# Side-chain swaps in a minibinder against an Afipia enoyl reductase-like protein

The surface in question is a mostly helical patch on an enoyl reductase-like protein from Afipia, where aliphatic and aromatic side chains lie among charged and polar ones. The minibinder modelled over it has 76 residues.

Target sequence: MTRFDVASLTIEGLLERYAQLSIRQGAAADLVKTSLVNRLGDQIYEISKELKRRPDDRGRALMKLFDHPNVQVRLNAARSLMSVFPEEARQQIQAIANSGSYPQSIDAGLYLSSLDGELSDLLRR

Starting binder: MFGHNEKAKKAKKVVEPFIEEGDVDSLAKAIEEQGLDILELKIVNTMLEYLYKLRGSEEIKEAKEIVKAIIKKLQQ

Modelled complex:
Amino acid sequence: MTRFDVASLTIEGLLERYAQLSIRQGAAADLVKTSLVNRLGDQIYEISKELKRRPDDRGRALMKLFDHPNVQVRLNAARSLMSVFPEEARQQIQAIANSGSYPQSIDAGLYLSSLDGELSDLLRR
Amino acid sequence: MFGHNEKAKKAKKVVEPFIEEGDVDSLAKAIEEQGLDILELKIVNTMLEYLYKLRGSEEIKEAKEIVKAIIKKLQQ
């Protein structure tokens, strides 16, 4: 995916593409298609960077995705917003971690453990 | 971390000893001894993928491939 493609989209277009890529990513994760998960993750990251760079938005539009019916969309949006709305993002990630959704609840739990330094302690042992 | 997810806790019991001082054969043996089901194995894979992003060791890379092979065999 080129930077030209993301720069040409409206905020609404960026959100729609973000959601569509996230849905595909969740399906790939369930099938353990790690290479596809990572490639989709790179594209999702580029969209989040563009939303954060726009002076009239700064990533705020991603808050609209916290109510999306797809759990991977909600998880990605929350992780992208940790730098902008950390309290709201953390609450969303904790809620996903407490759900029964595979693999998103596991990803959310590992993400929170990383933020709290728990995984760094495990790796140093 | 995982709240009340009992399958994630079982998966963690397999992953932690491997990370500390186990080798790949010890991981395979632990999977067999604990009797992990396919969902628990997928959780192990998720943990190994995340840990590989943090540390990047060849042992974790080999462990990921073994777990994926076991999952694939069980899905047949």
């Amino acid at each position: 995916m080129t930077r030209f493609d993301v720069a040409s989209l409206t905020i609404e277009g960026l959100l729609e593409r973000y959601a569509q890529l996230s849905i595909r990513q969740g399906a790939a994760a369930d099938l353990v298609k790690t290479s596809l998960v990572n490639r989709l993750g790179d594209q999702i990251y580029e969209i989040s960077k563009e939303l954060k760079r726009r002076p009239d938005d700064r990533g705020r539009a991603l808050m609209k995705l916290f109510d999306h019916p797809n759990v991977q969309v909600r998880l990605n949006a929350a992780r992208s917003l940790m730098s902008v709305f950390p309290e709201e993002a953390r609450q969303q990630i904790q809620a996903i971690a407490n759900s029964g959704s595979y693999p998103q609840s596991i990803d959310a739990g590992l993400y929170l453990s990383s933020l709290d330094g728990e995984l760094s302690d495990l790796l140093r042992r | 971390m995982f709240g009340h997810n009992e399958k994630a806790k079982k998966a963690k019991k397999v992953v932690e000893p491997f990370i500390e001082e186990g080798d790949v054969d010890s991981l395979a043996k632990a999977i067999e001894e604990q009797g992990l089901d396919i969902l628990e194995l997928k959780i192990v894979n998720t943990m190994l993928e995340y840990l590989y992003k943090l540390r990047g060791s060849e042992e974790i890379k080999e462990a990921k491939e073994i777990v994926k092979a076991i999952i694939k065999k069980l899905q047949q």

All structures and outcomes here are computed, and none has been measured in a laboratory. Each variant swaps binder residues in the best design so far and is compared with it. Swaps carry forward only where stated.

## T46M

The starting design has no reliably modelled position on the target. What happens when Thr46, in binder helix 3, becomes methionine?

Prediction: The variant ranks far better, and T46M is kept. Met46 rests against target Pro103 and Ile106, suggesting that its long, nonpolar chain reaches a patch that threonine cannot cover.

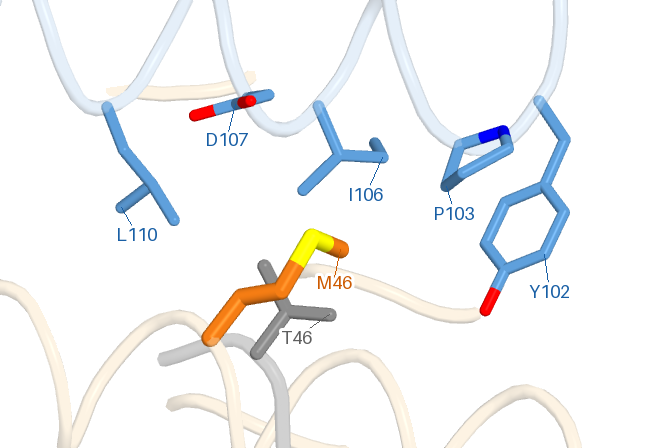
T46M beside target Tyr102, Pro103 and Ile106, with the old side chain gray, the new one orange and target residues blue. Each close-up shows one of several predicted models, with close polar atoms joined by dashes; the text counts only contacts that most of the models share.

## M1F, L54G and K68D

Binder Met1 grazes target Ser113 and Glu118, Leu54 meets target Leu119 and Leu123, and Lys68 lies against target Val32. How does replacing all three fare?

Prediction: Computed binding goes down sharply. Phe1 finds target Ile106, Gly109 and Leu110, but Gly54 and Asp68 make only faint contacts, and Met46 leaves target Pro103. Lost nonpolar packing probably outweighs the gain.

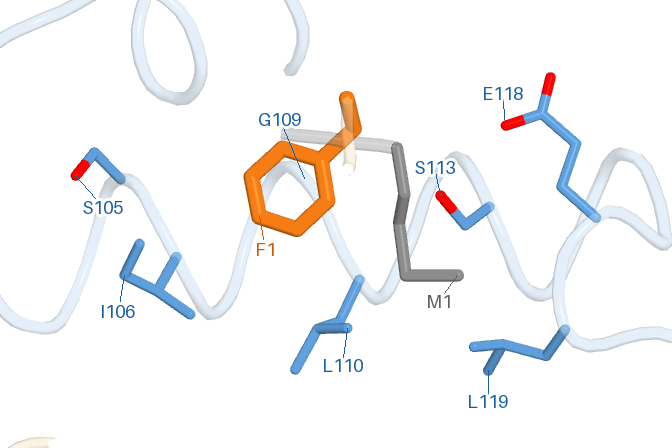
M1F with target Ile106, Gly109, Leu110, Ser113 and Glu118.

## N5T, E20D and L54F

What follows from changing Asn5, which brushes target Ile106, Glu20, which forms a salt bridge with target Arg125, and Leu54, on target Leu119 and Leu123?

Prediction: This variant ranks far worse. Phe54 retains both leucines, but Thr5 loses contact and the shorter Asp20 loses the bridge. Binder Tyr50 and Arg55 also give up hydrogen bonds to target Arg79 and Leu123, so the damage may be widely spread.

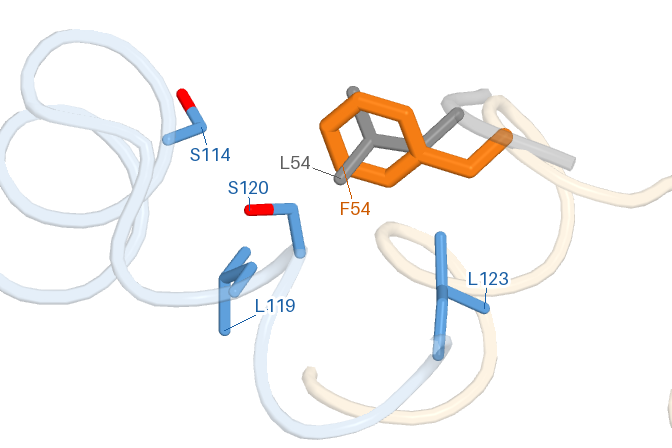
L54F with target Leu119 and Leu123.

## E16Q

Glu16, in binder helix 1, leans on target Leu122. Does removing its charge matter?

Prediction: Predicted affinity decreases. Gln16 only skims target Arg124, while binder Ile19, Glu20 and Arg55 lose interactions with the target's last few residues. The charge may help hold this region in place.

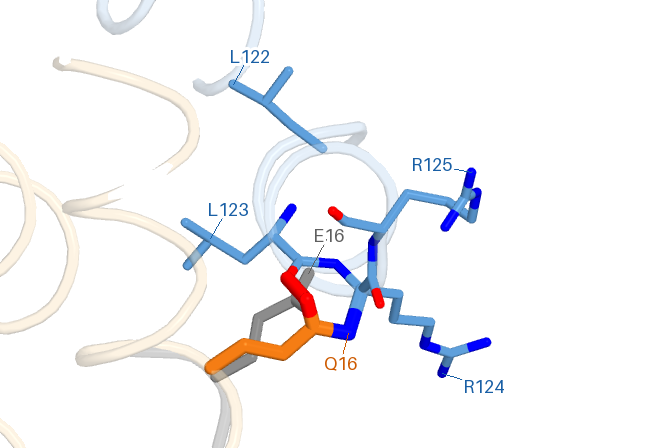
E16Q with target Leu122, Arg124 and Arg125.

## G3V, L39I and M46T

Binder Gly3 has no lasting contact, Leu39 touches target Tyr102, and Met46 covers target Pro103 and Ile106. What do three beta-branched replacements do?

Prediction: They are expected to hurt badly. The binder no longer has a dependable placement, most likely because Thr46 is back, though the other swaps may contribute.

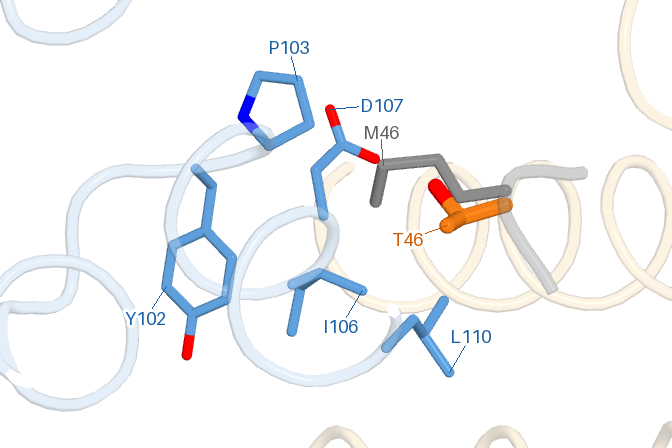
M46T with target Pro103 and Ile106.

## F2W, L51M and L54W

Binder Phe2 sits on target Leu110, Leu51 on target Leu122 and Leu123, and Leu54 on target Leu119 and Leu123. How do two tryptophans and a methionine compare?

Prediction: The trio is predicted to weaken binding greatly. Neither tryptophan holds a contact and Met51 hardly reaches target Leu119, although binder Glu49 gains a hydrogen bond to target Thr34. The rings may be too bulky for these leucines.

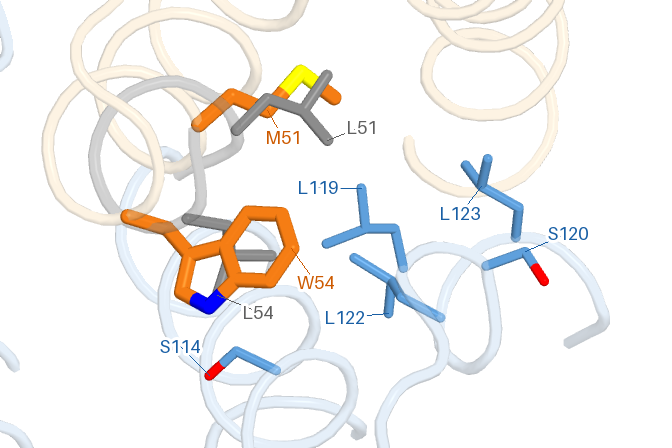
L51M and L54W with target Leu119, Leu122 and Leu123.

## M1I, R55F and K68S

Binder Arg55 hydrogen-bonds to the backbone of target Leu123, Lys68 meets target Val32, and Met1 skims target Ser113 and Glu118. What if all three change?

Prediction: The result ranks far worse. Ile1 reaches target Leu122, but Phe55 and Ser68 fall out of contact. Plausibly, phenylalanine lacks the needed side-chain donor and serine is too short.

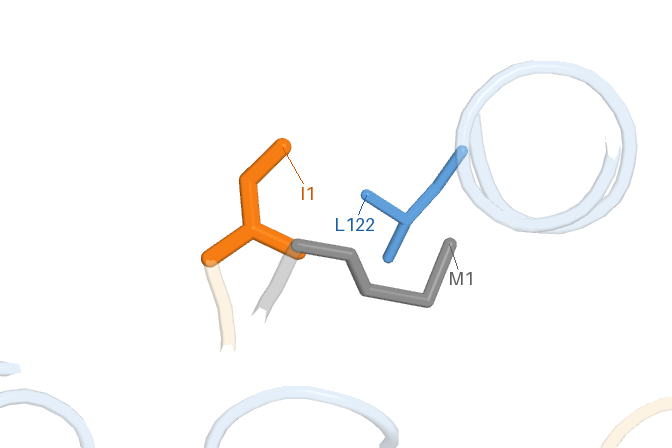
M1I with target Leu122, the old binder laid onto the new pose.

## E16Q, M47F and Y50W

Binder Tyr50 hydrogen-bonds to target Arg79 and Asp107 amid target Leu110, Tyr111 and Leu119. What comes of swapping it along with Met47, on target Leu110, and Glu16, on target Leu122?

Prediction: Computed binding goes down. Phe47 and Trp50 preserve the packing, but the tyrosine's hydrogen bonds vanish and Gln16 loosens. Since E16Q alone also ranks worse, the aromatic swaps' share is unclear.

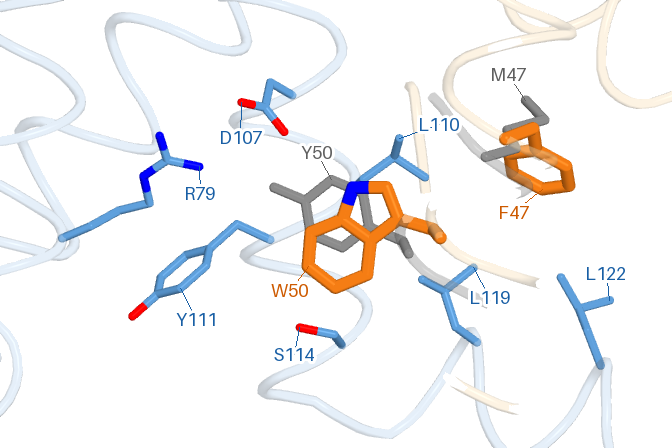
Y50W and M47F with target Arg79, Asp107, Leu110 and Tyr111.

## E20D and Y50Q

Can aspartate stand in for Glu20, paired with target Arg125, and glutamine for Tyr50, bonded to target Arg79 and Asp107?

Prediction: Predicted affinity decreases steeply, and the binder's position becomes uncertain. Glutamine can form hydrogen bonds but probably lacks the ring's reach and surface, and the shorter Asp20 may add to the loss.

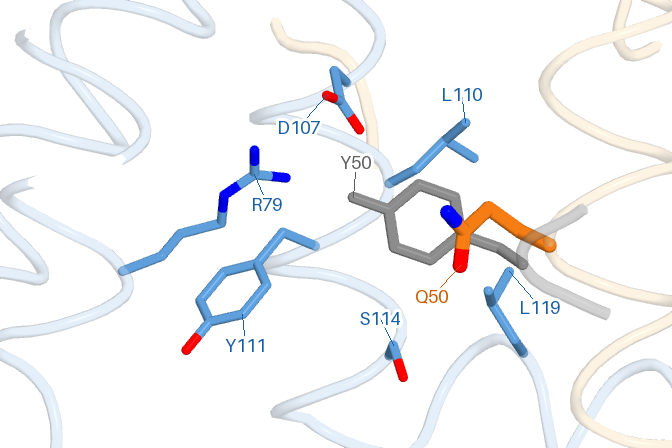
Y50Q with target Arg79, Asp107 and Tyr111.

## E49N, K68E and I71F

Binder Glu49 grazes target Thr34, while Lys68 and Ile71 in helix 4 both touch target Val32. How does altering this edge play out?

Prediction: It ranks far worse. Asn49 loses contact, yet Glu68 hydrogen-bonds to target Thr34 and Phe71 covers target Leu31 and Val32. These local contacts do not explain the drop, though losing the binder's Glu20 salt bridge and Lys42 packing may contribute.

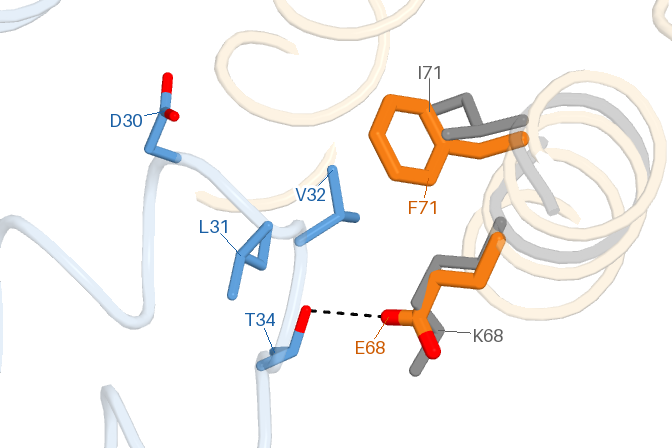
I71F and K68E with target Leu31, Val32 and Thr34.

## I43T and K72H

Ile43 in binder helix 3 rests on target Ile106, and Lys72 in helix 4 has no stable partner. What do threonine and histidine bring?

Prediction: The pair is predicted to strengthen binding, and both swaps are kept. Thr43 hydrogen-bonds to target Tyr102, and His72 to the backbone of target Val32. Either new polar link could account for the gain.

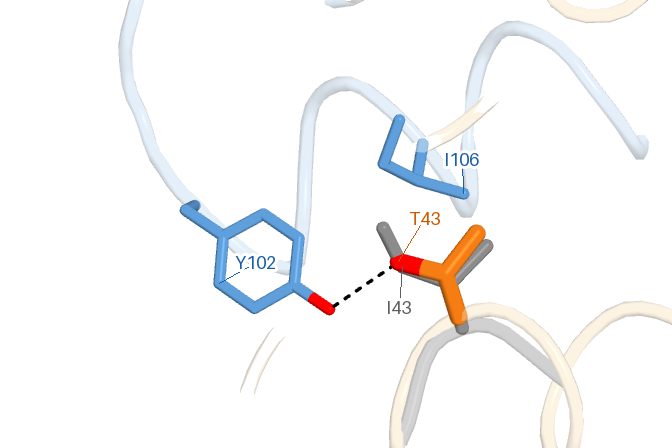
I43T with target Tyr102 and Ile106.

## L39E, N45F and L54I

Along binder helix 3, Leu39 contacts target Tyr102, Asn45 brushes target Val32, and Leu54 meets target Leu119 and Leu123. What is the effect of changing them together?

Prediction: Computed binding goes up, and all three carry forward. Glu39 and Ile54 keep the earlier contacts, Phe45 spreads over target Val32 and Thr34, and binder Lys68 gains a hydrogen bond to that threonine. The added ring surface is a likely cause, but it is not tested alone.

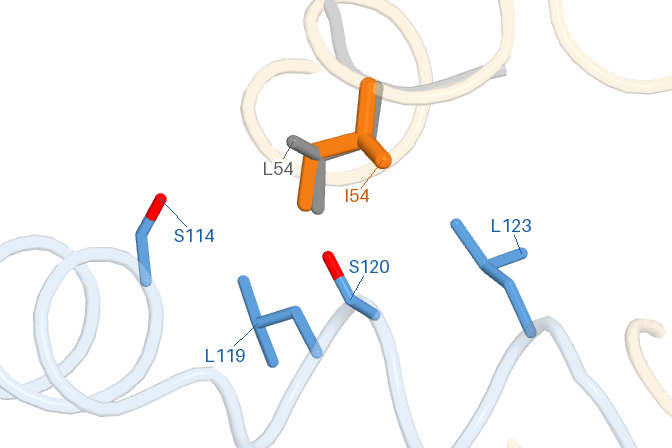
L54I with target Leu119 and Leu123.

## H4D

His4, in the binder's opening loop, makes no persistent target contact. Does a negative charge there change anything?

Prediction: The ranking is about the same. Asp4 also stays clear of the target, which probably explains the tolerance, although binder Phe2 gains a backbone hydrogen bond to target Ser113.

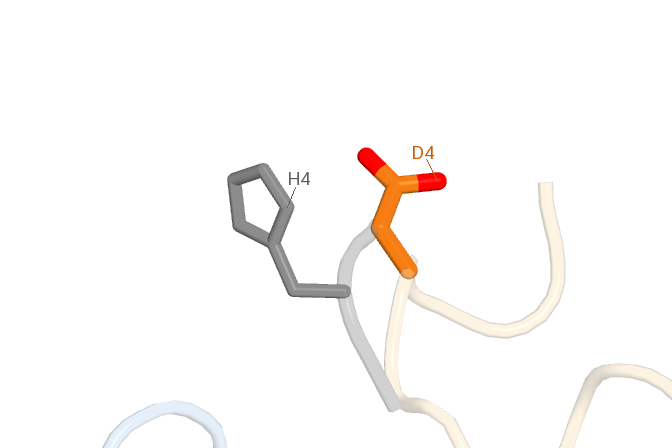
H4D, with no target residue near enough to draw.

## Q75M

Gln75, in binder helix 4, lightly touches target Asp30 and Leu31. What does methionine do there?

Prediction: Predicted affinity is essentially unchanged. Met75 settles against target Leu31 while binder Met1 leaves target Leu119, so the two effects may cancel.

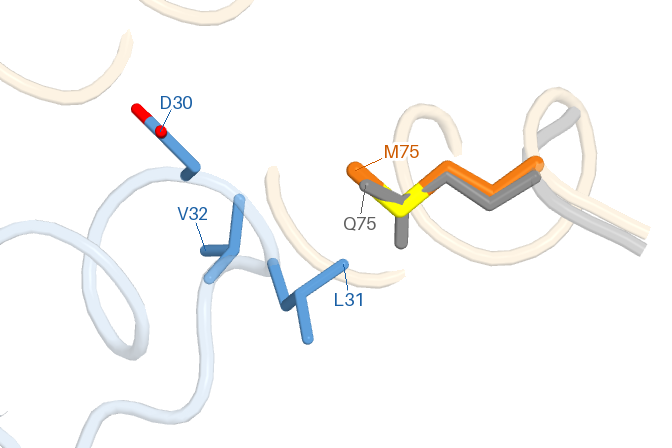
Q75M with target Asp30, Leu31 and Val32.

## Y50V

What if valine replaces binder Tyr50, with its hydrogen bonds to target Arg79 and Asp107 and its surrounding packing?

Prediction: The swap is expected to hurt severely. Val50 still touches target Leu110 and Leu119 but loses target Tyr111 and every hydrogen bond listed for the tyrosine. A small hydrophobic group appears insufficient for this partly charged site.

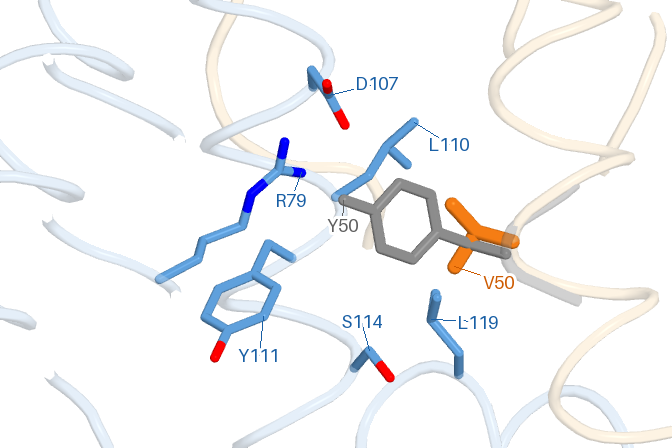
Y50V with target Arg79, Asp107, Leu110 and Leu119.

## E39M, T43V and H72Y

Binder Glu39 and Thr43 hydrogen-bond to target Tyr102, and His72 to the backbone of target Val32. How do more hydrophobic residues perform?

Prediction: They rank far worse. Tyr72 keeps its bond, but Met39 merely lies against target Tyr102, and Val43 contacts target Ile106 instead. Valine resembles threonine with a methyl for its hydroxyl, so lost hydrogen bonding is a plausible cause.

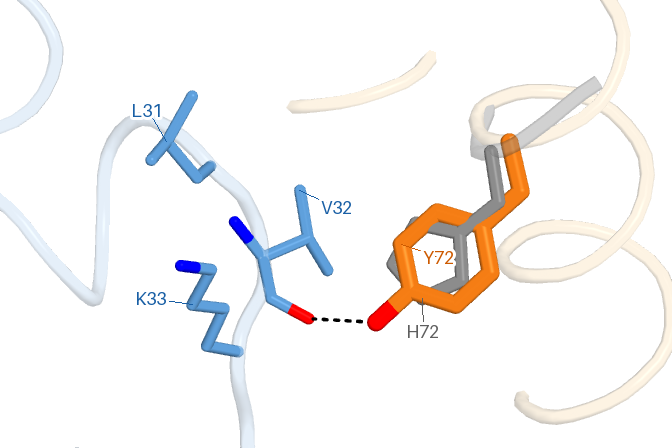
H72Y with target Leu31, Val32 and Lys33.

## Y50T and Q75M

Can threonine's hydroxyl replace that of Tyr50 near target Arg79 and Asp107, while Gln75, at the fringe of target Asp30 and Leu31, becomes methionine?

Prediction: Computed binding goes far down. Thr50 touches target Leu110 and Leu119 without hydrogen bonding, presumably for lack of reach. Met75 again meets target Leu31 and is neutral alone, which points to Y50T.

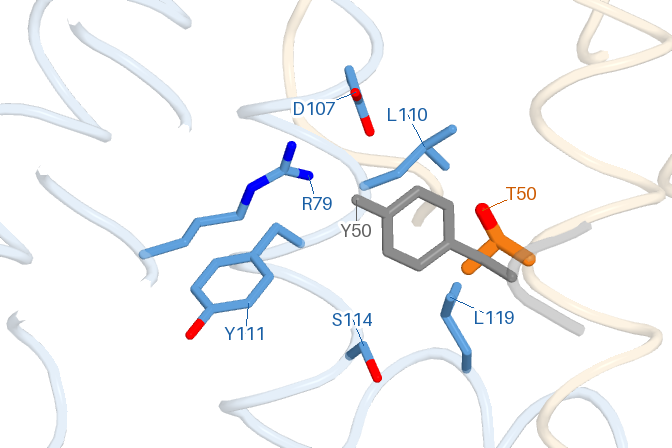
Y50T with target Arg79, Asp107, Leu110 and Leu119.

## T43Y, F45L and M46K

Binder Thr43 bonds to target Tyr102, Phe45 covers target Val32 and Thr34, and Met46 lies on target Pro103, Ile106 and Asp107. What happens when this stretch changes?

Prediction: The variant ranks far worse, with no trustworthy arrangement of the complex. A lysine charge on a largely nonpolar patch is one suspect, and crowding by Tyr43 is another.

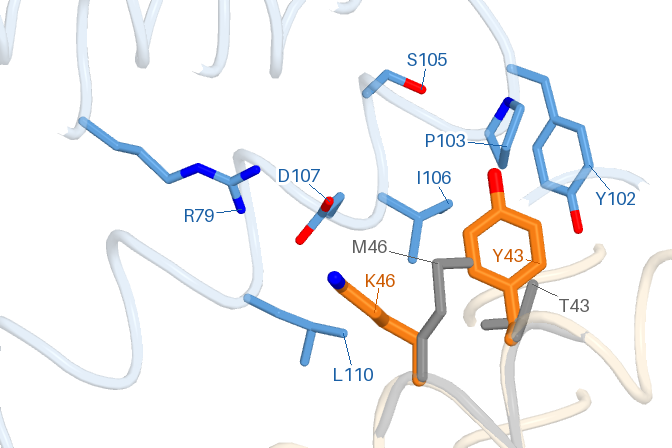
M46K and T43Y with target Tyr102, Pro103 and Ile106, the variant laid onto the earlier design's pose.

## E39L

Binder Glu39 lies against target Tyr102 and bonds to it through its own backbone. Does returning to leucine matter?

Prediction: Computed binding stays about level. Leu39 makes the same contacts, which suggests that the earlier joint gain owes more to N45F or L54I.

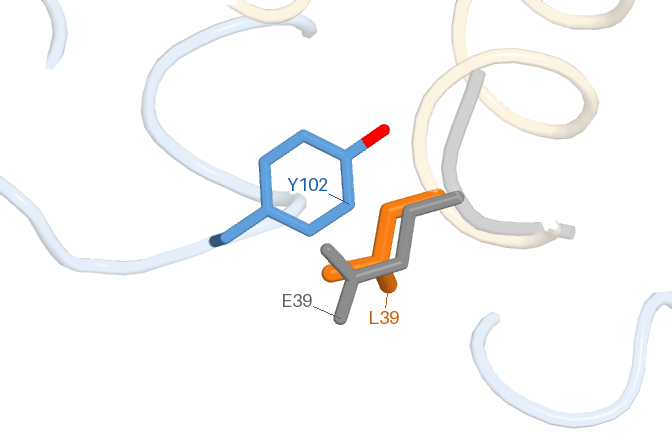
E39L with target Tyr102.

## What does this target want from a binder?

The best design overall carries L39E, I43T, N45F, T46M, L54I and K72H, and it ranks far better than the start.

Final binder: MFGHNEKAKKAKKVVEPFIEEGDVDSLAKAIEEQGLDIEELKTVFMMLEYLYKIRGSEEIKEAKEIVKAIIHKLQQ

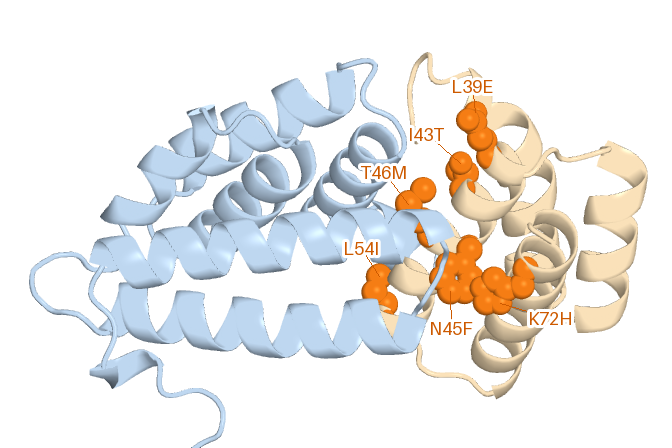
The final complex, with the target pale blue, the binder pale orange and side chains that differ from the start as orange spheres.

The predictions favor an interface built on binder helix 3, and single swaps support two positions most clearly. Position 46 suits a long, nonpolar methionine over target Pro103 and Ile106. Position 50 suits tyrosine, whose ring packs while its hydroxyl reaches target Arg79 and Asp107.

Combined swaps, less conclusively, favor a small hydrogen-bonding residue at 43 for target Tyr102, with Phe45 and His72 around target Val32. They also favor medium aliphatic chains at 51 and 54 against the target's terminal leucines, and keeping Arg55 and Lys68. Binder positions 4, 39 and 75 tolerate the single swaps tried.

The predictions argue against short side chains at 50, threonine at 46 and glutamine at 16. Lysine at 46, and glycine or large rings at 54, appear only in variants that rank far worse.